# Designing a minibinder for an ASCH domain protein

The target is an ASCH domain-containing protein from Bacillales.

Target sequence: MLAHLVITGKKTATCSLYKLYALDGEALPEVGQLDVVLDSTDSPVAIIKNKSVEIKKMNEVDESFAIAEGEGDCSYQYWWDEHVKFFSNIVKEYDETFTTDDLLVCERFEVVYPK

Starting binder: MSEEWRELTEEDLERLAEFFRERYGDPNARERIEAILDIPPGSPDAIPPVRIVADLPRRRIRRR

Co-folded model of the target and the binder:
Amino acid sequence: MLAHLVITGKKTATCSLYKLYALDGEALPEVGQLDVVLDSTDSPVAIIKNKSVEIKKMNEVDESFAIAEGEGDCSYQYWWDEHVKFFSNIVKEYDETFTTDDLLVCERFEVVYPK
Amino acid sequence: MSEEWRELTEEDLERLAEFFRERYGDPNARERIEAILDIPPGSPDAIPPVRIVADLPRRRIRRR
């Protein structure tokens, strides 16, 4: 479903928990990095290019980023509530805790295919 | 074991082009993808790493 938001240009940002990168042994995203976006059936739907990477506390993310995430009604409150639920849930798999003081990796991107 | 940034093989590139040709009706998908990736035609050693992004929202990621 969110892949559709990317294709239509409604979603131009995404975020993830900073501390999980090291726990998963993954490198942080870099500006200029290309990603293939998959739909729920794992079929490619787009190629995106990272435009910026900012690391900041969740409680320091502003409304413009929440709008760029394009979820729900694009409100900050919707973004906040959904991401508190999501991050609180995912950290359980790592025996970690989540608070809104945790760092997020905030990415902005553009669709480069299809264009 | 799998790395999100792994280099695309020639097979990966052609498979991606096939998906986009079918999904968008783009007969030039291969050439457009190569231009986006800055890949010289027929040169798999020049293919940059590409991270595969799963379905969003930030759902937990599971390996198959």

All structures and binding effects described here are computed predictions, not measurements.

## The loop between the binder's strands

The binder's P57 rests against target L2. Does the replacement P57D tend to improve binding or spoil it? It is predicted to do neither, so the starting binder remains the parent sequence. The aspartate only grazes target L2 and F86, while contacts appear elsewhere, including a salt bridge from binder R59 to target E71. These changes may offset one another.

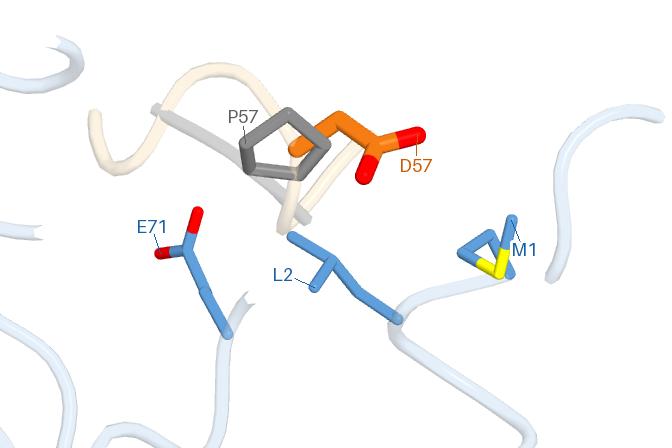
P57D near target M1, L2 and E71, with the old side chain in gray, the new one in orange and target residues in blue. Dashes in these pictures mark polar contacts in a single prediction; only those that persist from model to model count as bonds in the text.

## The helices and their connecting loop

In the binder's first helix, R23 forms a salt bridge with target D39, hydrogen-bonds to the backbone of P44 and leans on V45. Its neighbor Y24 hydrogen-bonds to the backbone of target V45 and lies against Y113 and P114. Would R23M/Y24I make the binder better? Probably not; the prediction is worse. No reliable binding arrangement emerges. Neither new side chain can make those polar bonds, though either replacement could be responsible.

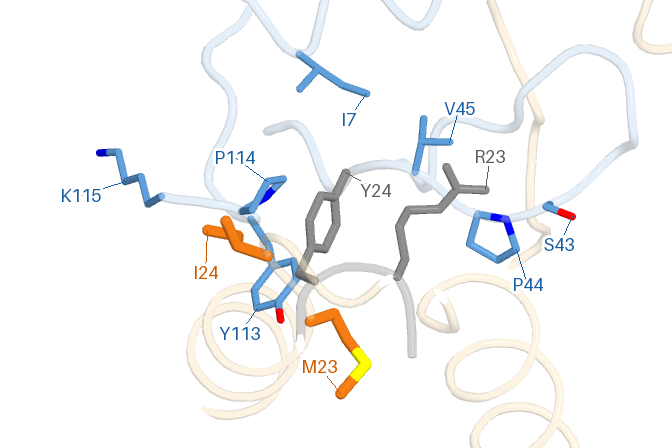
R23M/Y24I laid onto the parent's pose, near target P44, V45, Y113 and P114.

Does R23I alone, at that same partner of target D39, help or harm? It harms predicted binding, and again the binder cannot be placed with confidence. Both hydrophobic substitutes tried here lack arginine's charge and hydrogen-bond donors, which suggests that this position needs them.

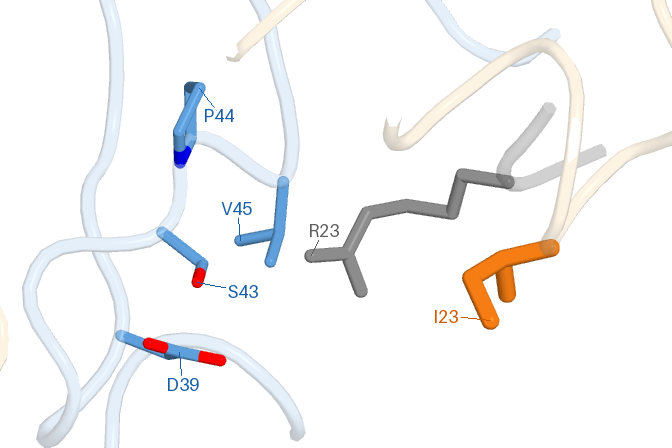
R23I beside target D39, S43, P44 and V45.

In the binder's second helix, I36 nestles against target L34, V112 and Y113. Should we expect I36Y to improve, impair or maintain binding? It likely impairs it. The candidate's position on the target is uncertain, but a large ring with a polar tip may fit this hydrophobic patch poorly.

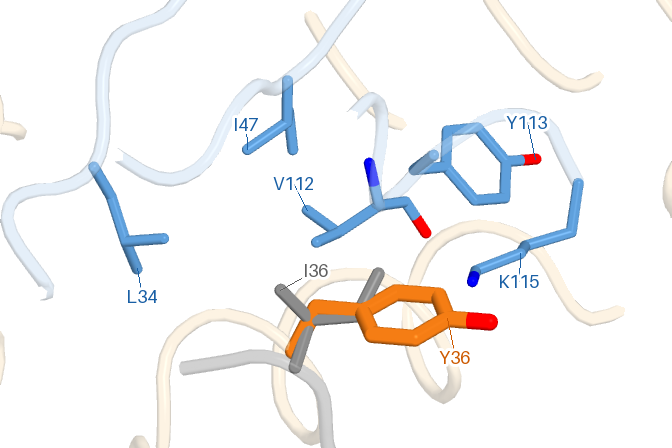
I36Y among target L34, I47, V112 and Y113.

Binder D26, between the helices, hydrogen-bonds to target Y113, while R58 in the second strand touches target F86. Imagine a candidate differing only by D26F/R58K: how would its affinity compare? Its predicted affinity is far lower, with no dependable model of the complex. Phenylalanine cannot keep the hydrogen bond and lysine is shorter than arginine, but the pair does not separate these effects.

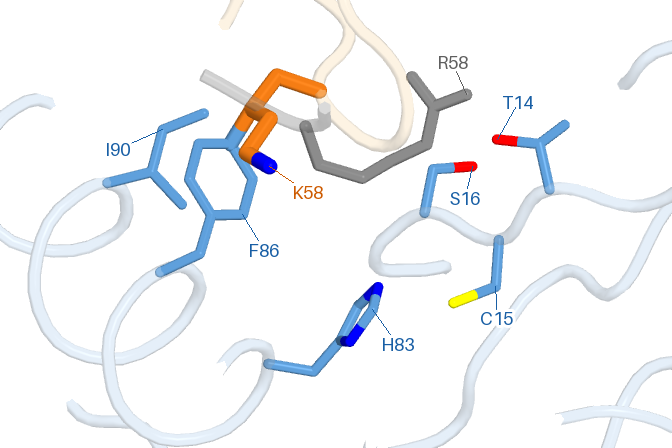
R58K near target T14, C15, F86 and I90.

Binder F19 sits on target P44. V53, in the first strand, touches target D35 and makes backbone hydrogen bonds with V36 and L38. Is F19R/V53P worth making? Probably not; binding is predicted to fall, and no convincing pose is found. Proline lacks the backbone NH used in strand pairing, and arginine exchanges an aromatic face for a charge. Either could matter.

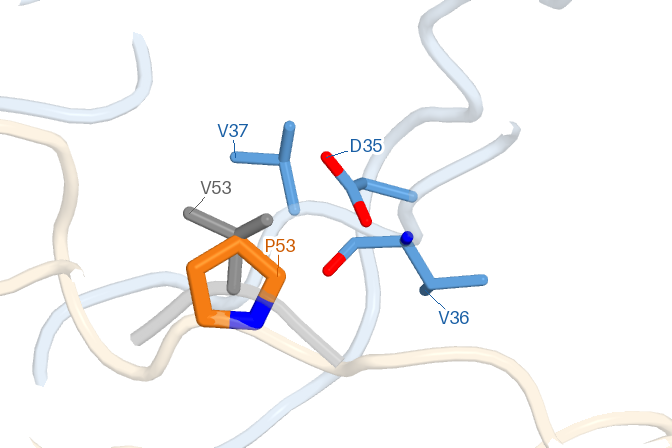
V53P alongside target D35, V36 and V37.

Return to binder D26 and its hydrogen bond with target Y113. Does D26R tend to improve binding or spoil it? It is predicted to spoil it badly, leaving the binding geometry unresolved. Both candidates that remove this aspartate fare very poorly, so a short hydrogen-bond acceptor probably suits the spot better than a bulky side chain.

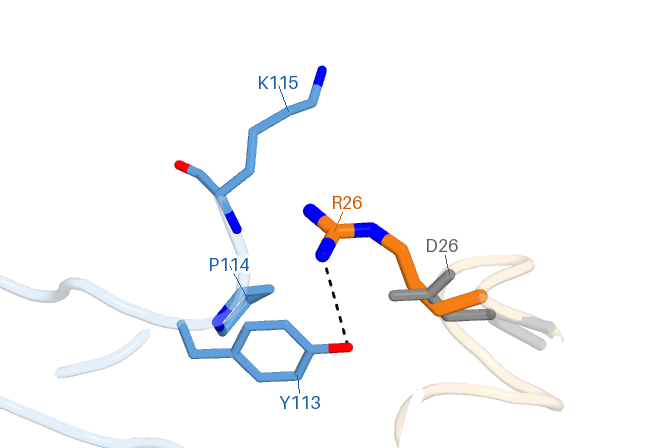
D26R near target Y113, P114 and K115.

## Along the target's L34 to L38 strand

Binder A54, in the loop between the strands, just brushes target L38, and R59 in the second strand has no consistent partner. Would A54P/R59L make the binder better? Probably, yes: predicted binding improves, and this candidate becomes the parent sequence.

The binder shifts on the target. L59 makes a backbone hydrogen bond with target V36 and packs against V36 and L38, while P54 only skims F86 and I90. Binder W5 reaches target E26, though a few helix contacts are lost. The second strand now pairs with the target where the first did before. Leucine may suit that hydrophobic surface, and proline may shape the turn, but neither is tested alone.

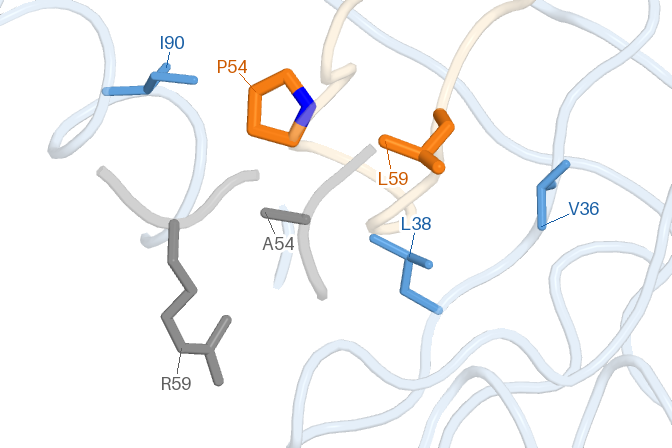
A54P/R59L near target V36, L38 and I90, with the old binder laid onto the new pose.

After the shift, I33 in the binder's second helix hardly reaches target I47. Does I33F help or harm? Neither, really, in the prediction, and the parent sequence stays. The larger ring does settle against I47, so an added contact need not bring a gain.

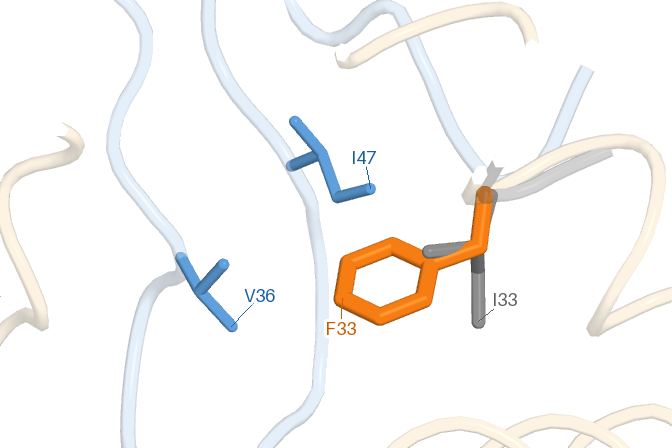
I33F near target V36 and I47.

Binder P57 now makes a backbone hydrogen bond with target L38. In this setting, would P57D improve, impair or maintain binding? It likely impairs it. D57 lies against target L2 instead, the binder shifts, and its W5 loses target E26. Binder R51 pairs with target L34, as it did at the start. The same replacement was neutral earlier, so proline's rigidity seems to matter only once this loop helps position the second strand.

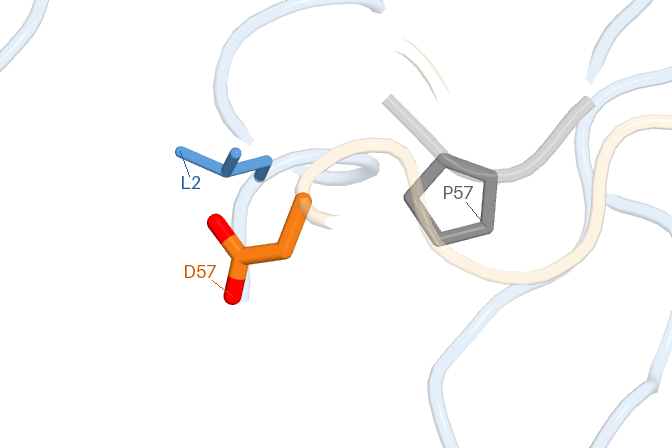
P57D near target L2, with the old binder laid onto the new pose.

## The binder's N-terminal loop

Binder W5 both hydrogen-bonds to target E26 and packs against it. Imagine a candidate carrying W5Y: how would its affinity compare with that of the parent sequence? It is predicted to be much lower. Y5 finds no lasting contact, and binder D55 loses touch with target S16. Tyrosine is also aromatic and can donate a hydrogen bond, so the shape of tryptophan and the placement of its NH probably count.

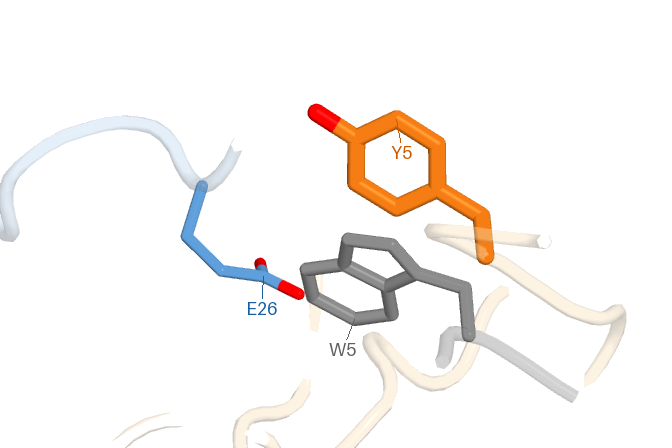
W5Y beside target E26.

Binder E3 has no regular contact with the target. Is E3R worth making? Probably, yes. A large gain in binding is predicted, and this candidate becomes the parent sequence. R3 forms a salt bridge with target E93, and both hydrogen-bonds to and packs against Y94. Binder I36 also picks up target L34. Reversing the charge plausibly lets the loop fasten to an acidic spot that glutamate would avoid.

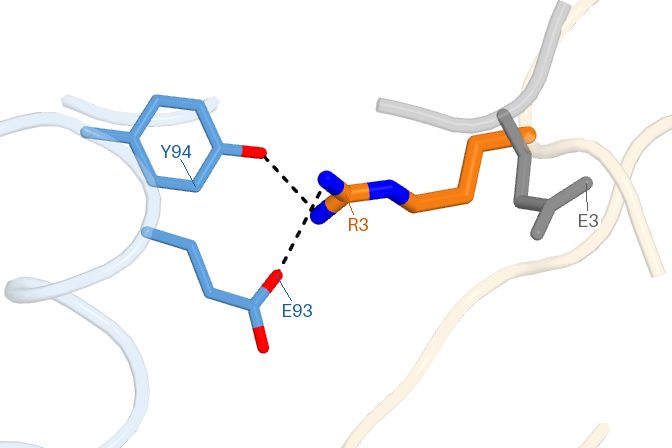
E3R next to target E93 and Y94.

## Where the loop and helices meet the target

Binder R3 holds target E93 and Y94, while Y24 hydrogen-bonds to the backbone of target V45 and lies against V45, Y113 and P114. Does R3K/Y24L tend to improve binding or spoil it? The prediction says it spoils it severely. The binder adopts a different pose, in which neither new residue keeps a stable contact. Lysine retains the charge but not arginine's flat, multi-donor tip, and leucine lacks tyrosine's ring and hydroxyl. Both candidates lacking Y24 fare poorly, but each carries a second replacement, so the cause stays open.

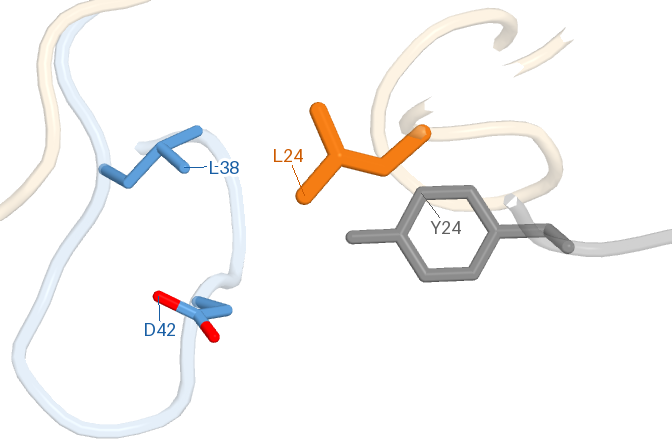
Y24L near target L38 and D42, with the old binder laid onto the new pose.

Binder I36 now contacts target L34, I47, V112 and Y113. Would I36Y make this version better? Probably not; it looks far worse in the prediction. Of those four partners, tyrosine keeps only V112. Binder F20 also loses target I47, and R23 loses D39 and V45. Tyrosine is unfavorable in both backgrounds, probably because its bulk keeps the helices from seating closely.

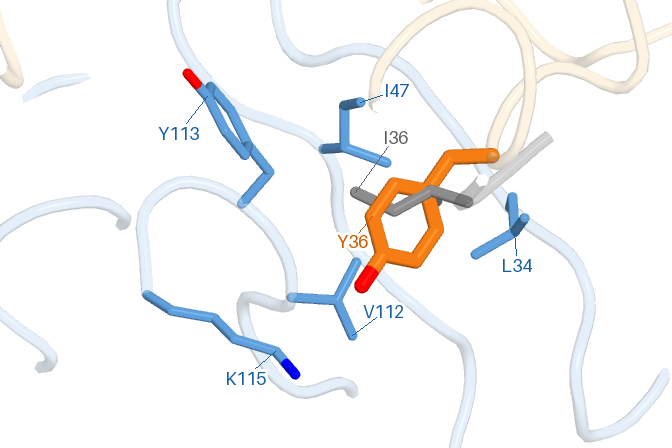
I36Y against target L34, I47, V112 and Y113.

## The binder's second strand

Binder R60 forms salt bridges with target D35 and E107, hydrogen-bonds to Y21, and packs against P29, Q33 and D35. Does R60L help or harm? It greatly harms predicted binding. The binder moves, leaving L60 only faintly touching target L2, while binder R51 leaves target E26 and pairs with L34. Leucine cannot satisfy the two acidic side chains, which probably removes an anchor for this strand.

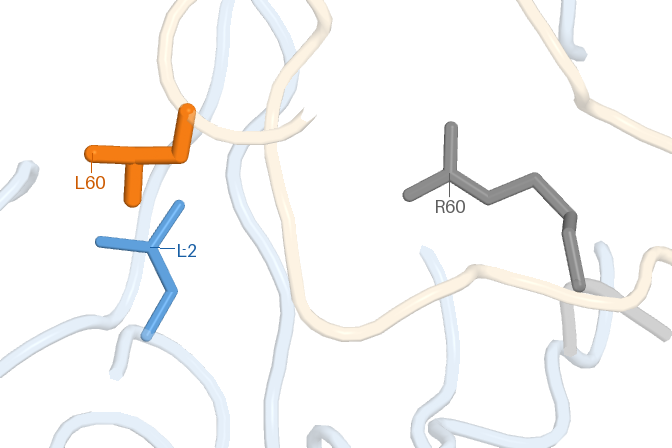
R60L near target L2, with the old binder laid onto the new pose.

Binder I61 hydrogen-bonds through its backbone to target Q33 and L34, and packs against L34. Would I61M improve, impair or maintain binding? It likely impairs it severely. M61 keeps no steady partner as the binder shifts: W5 and R51 lose their packing on target E26, and R51 moves to D35 and V36. Methionine could make the same backbone bonds, so isoleucine's branched shape, which favors strands, may be what holds the pairing.

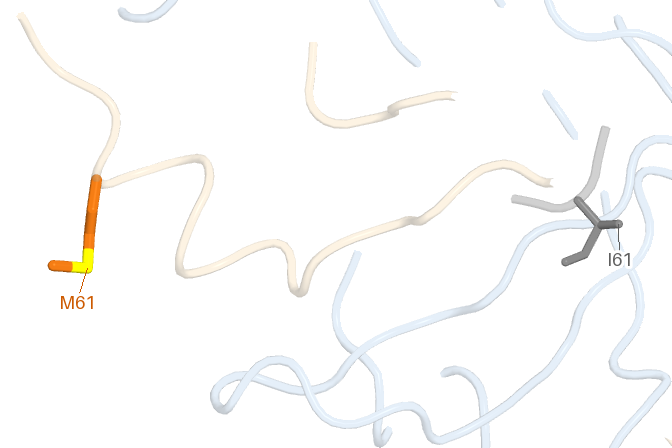
I61M, with the old binder laid onto the new pose and no target residue close enough to draw.

## What this target wants

The best design carries E3R/A54P/R59L. It is predicted to bind far better than the starting binder, with a confidently modelled interface.

Final binder: MSREWRELTEEDLERLAEFFRERYGDPNARERIEAILDIPPGSPDAIPPVRIVPDLPRLRIRRR

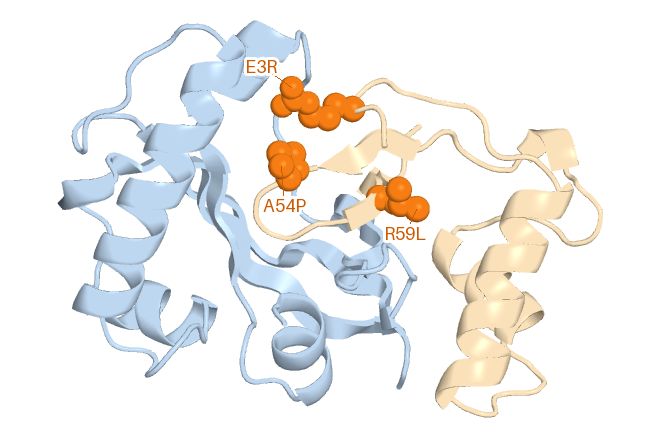
The final complex, with the target in pale blue, the binder in pale orange and the side chains that differ from the start as orange spheres.

The predictions favor a binder strand paired with the target's L34 to L38 segment through P57, L59 and I61. They favor rigid proline at 57, branched isoleucine at 61, and arginine at 60 facing target D35 and E107. P54 and hydrophobic L59 are supported only as a pair. In the N-terminal loop, they favor arginine at 3 for target E93 and Y94, and tryptophan at 5 for target E26.

Around the binder's helices, the predictions favor positively charged R23 near target D39, the short acceptor D26 at target Y113, and compact, hydrophobic I36. Binder F19, F20 and Y24 lay aromatic rings on the target's P44 to I47 stretch and around Y113, though none is tested alone.

The predictions argue against hydrophobic substitutes for the arginines at 23 and 60, and against added bulk at 26 or 36. Even mild-looking replacements such as W5Y and I61M are expected to cost a great deal.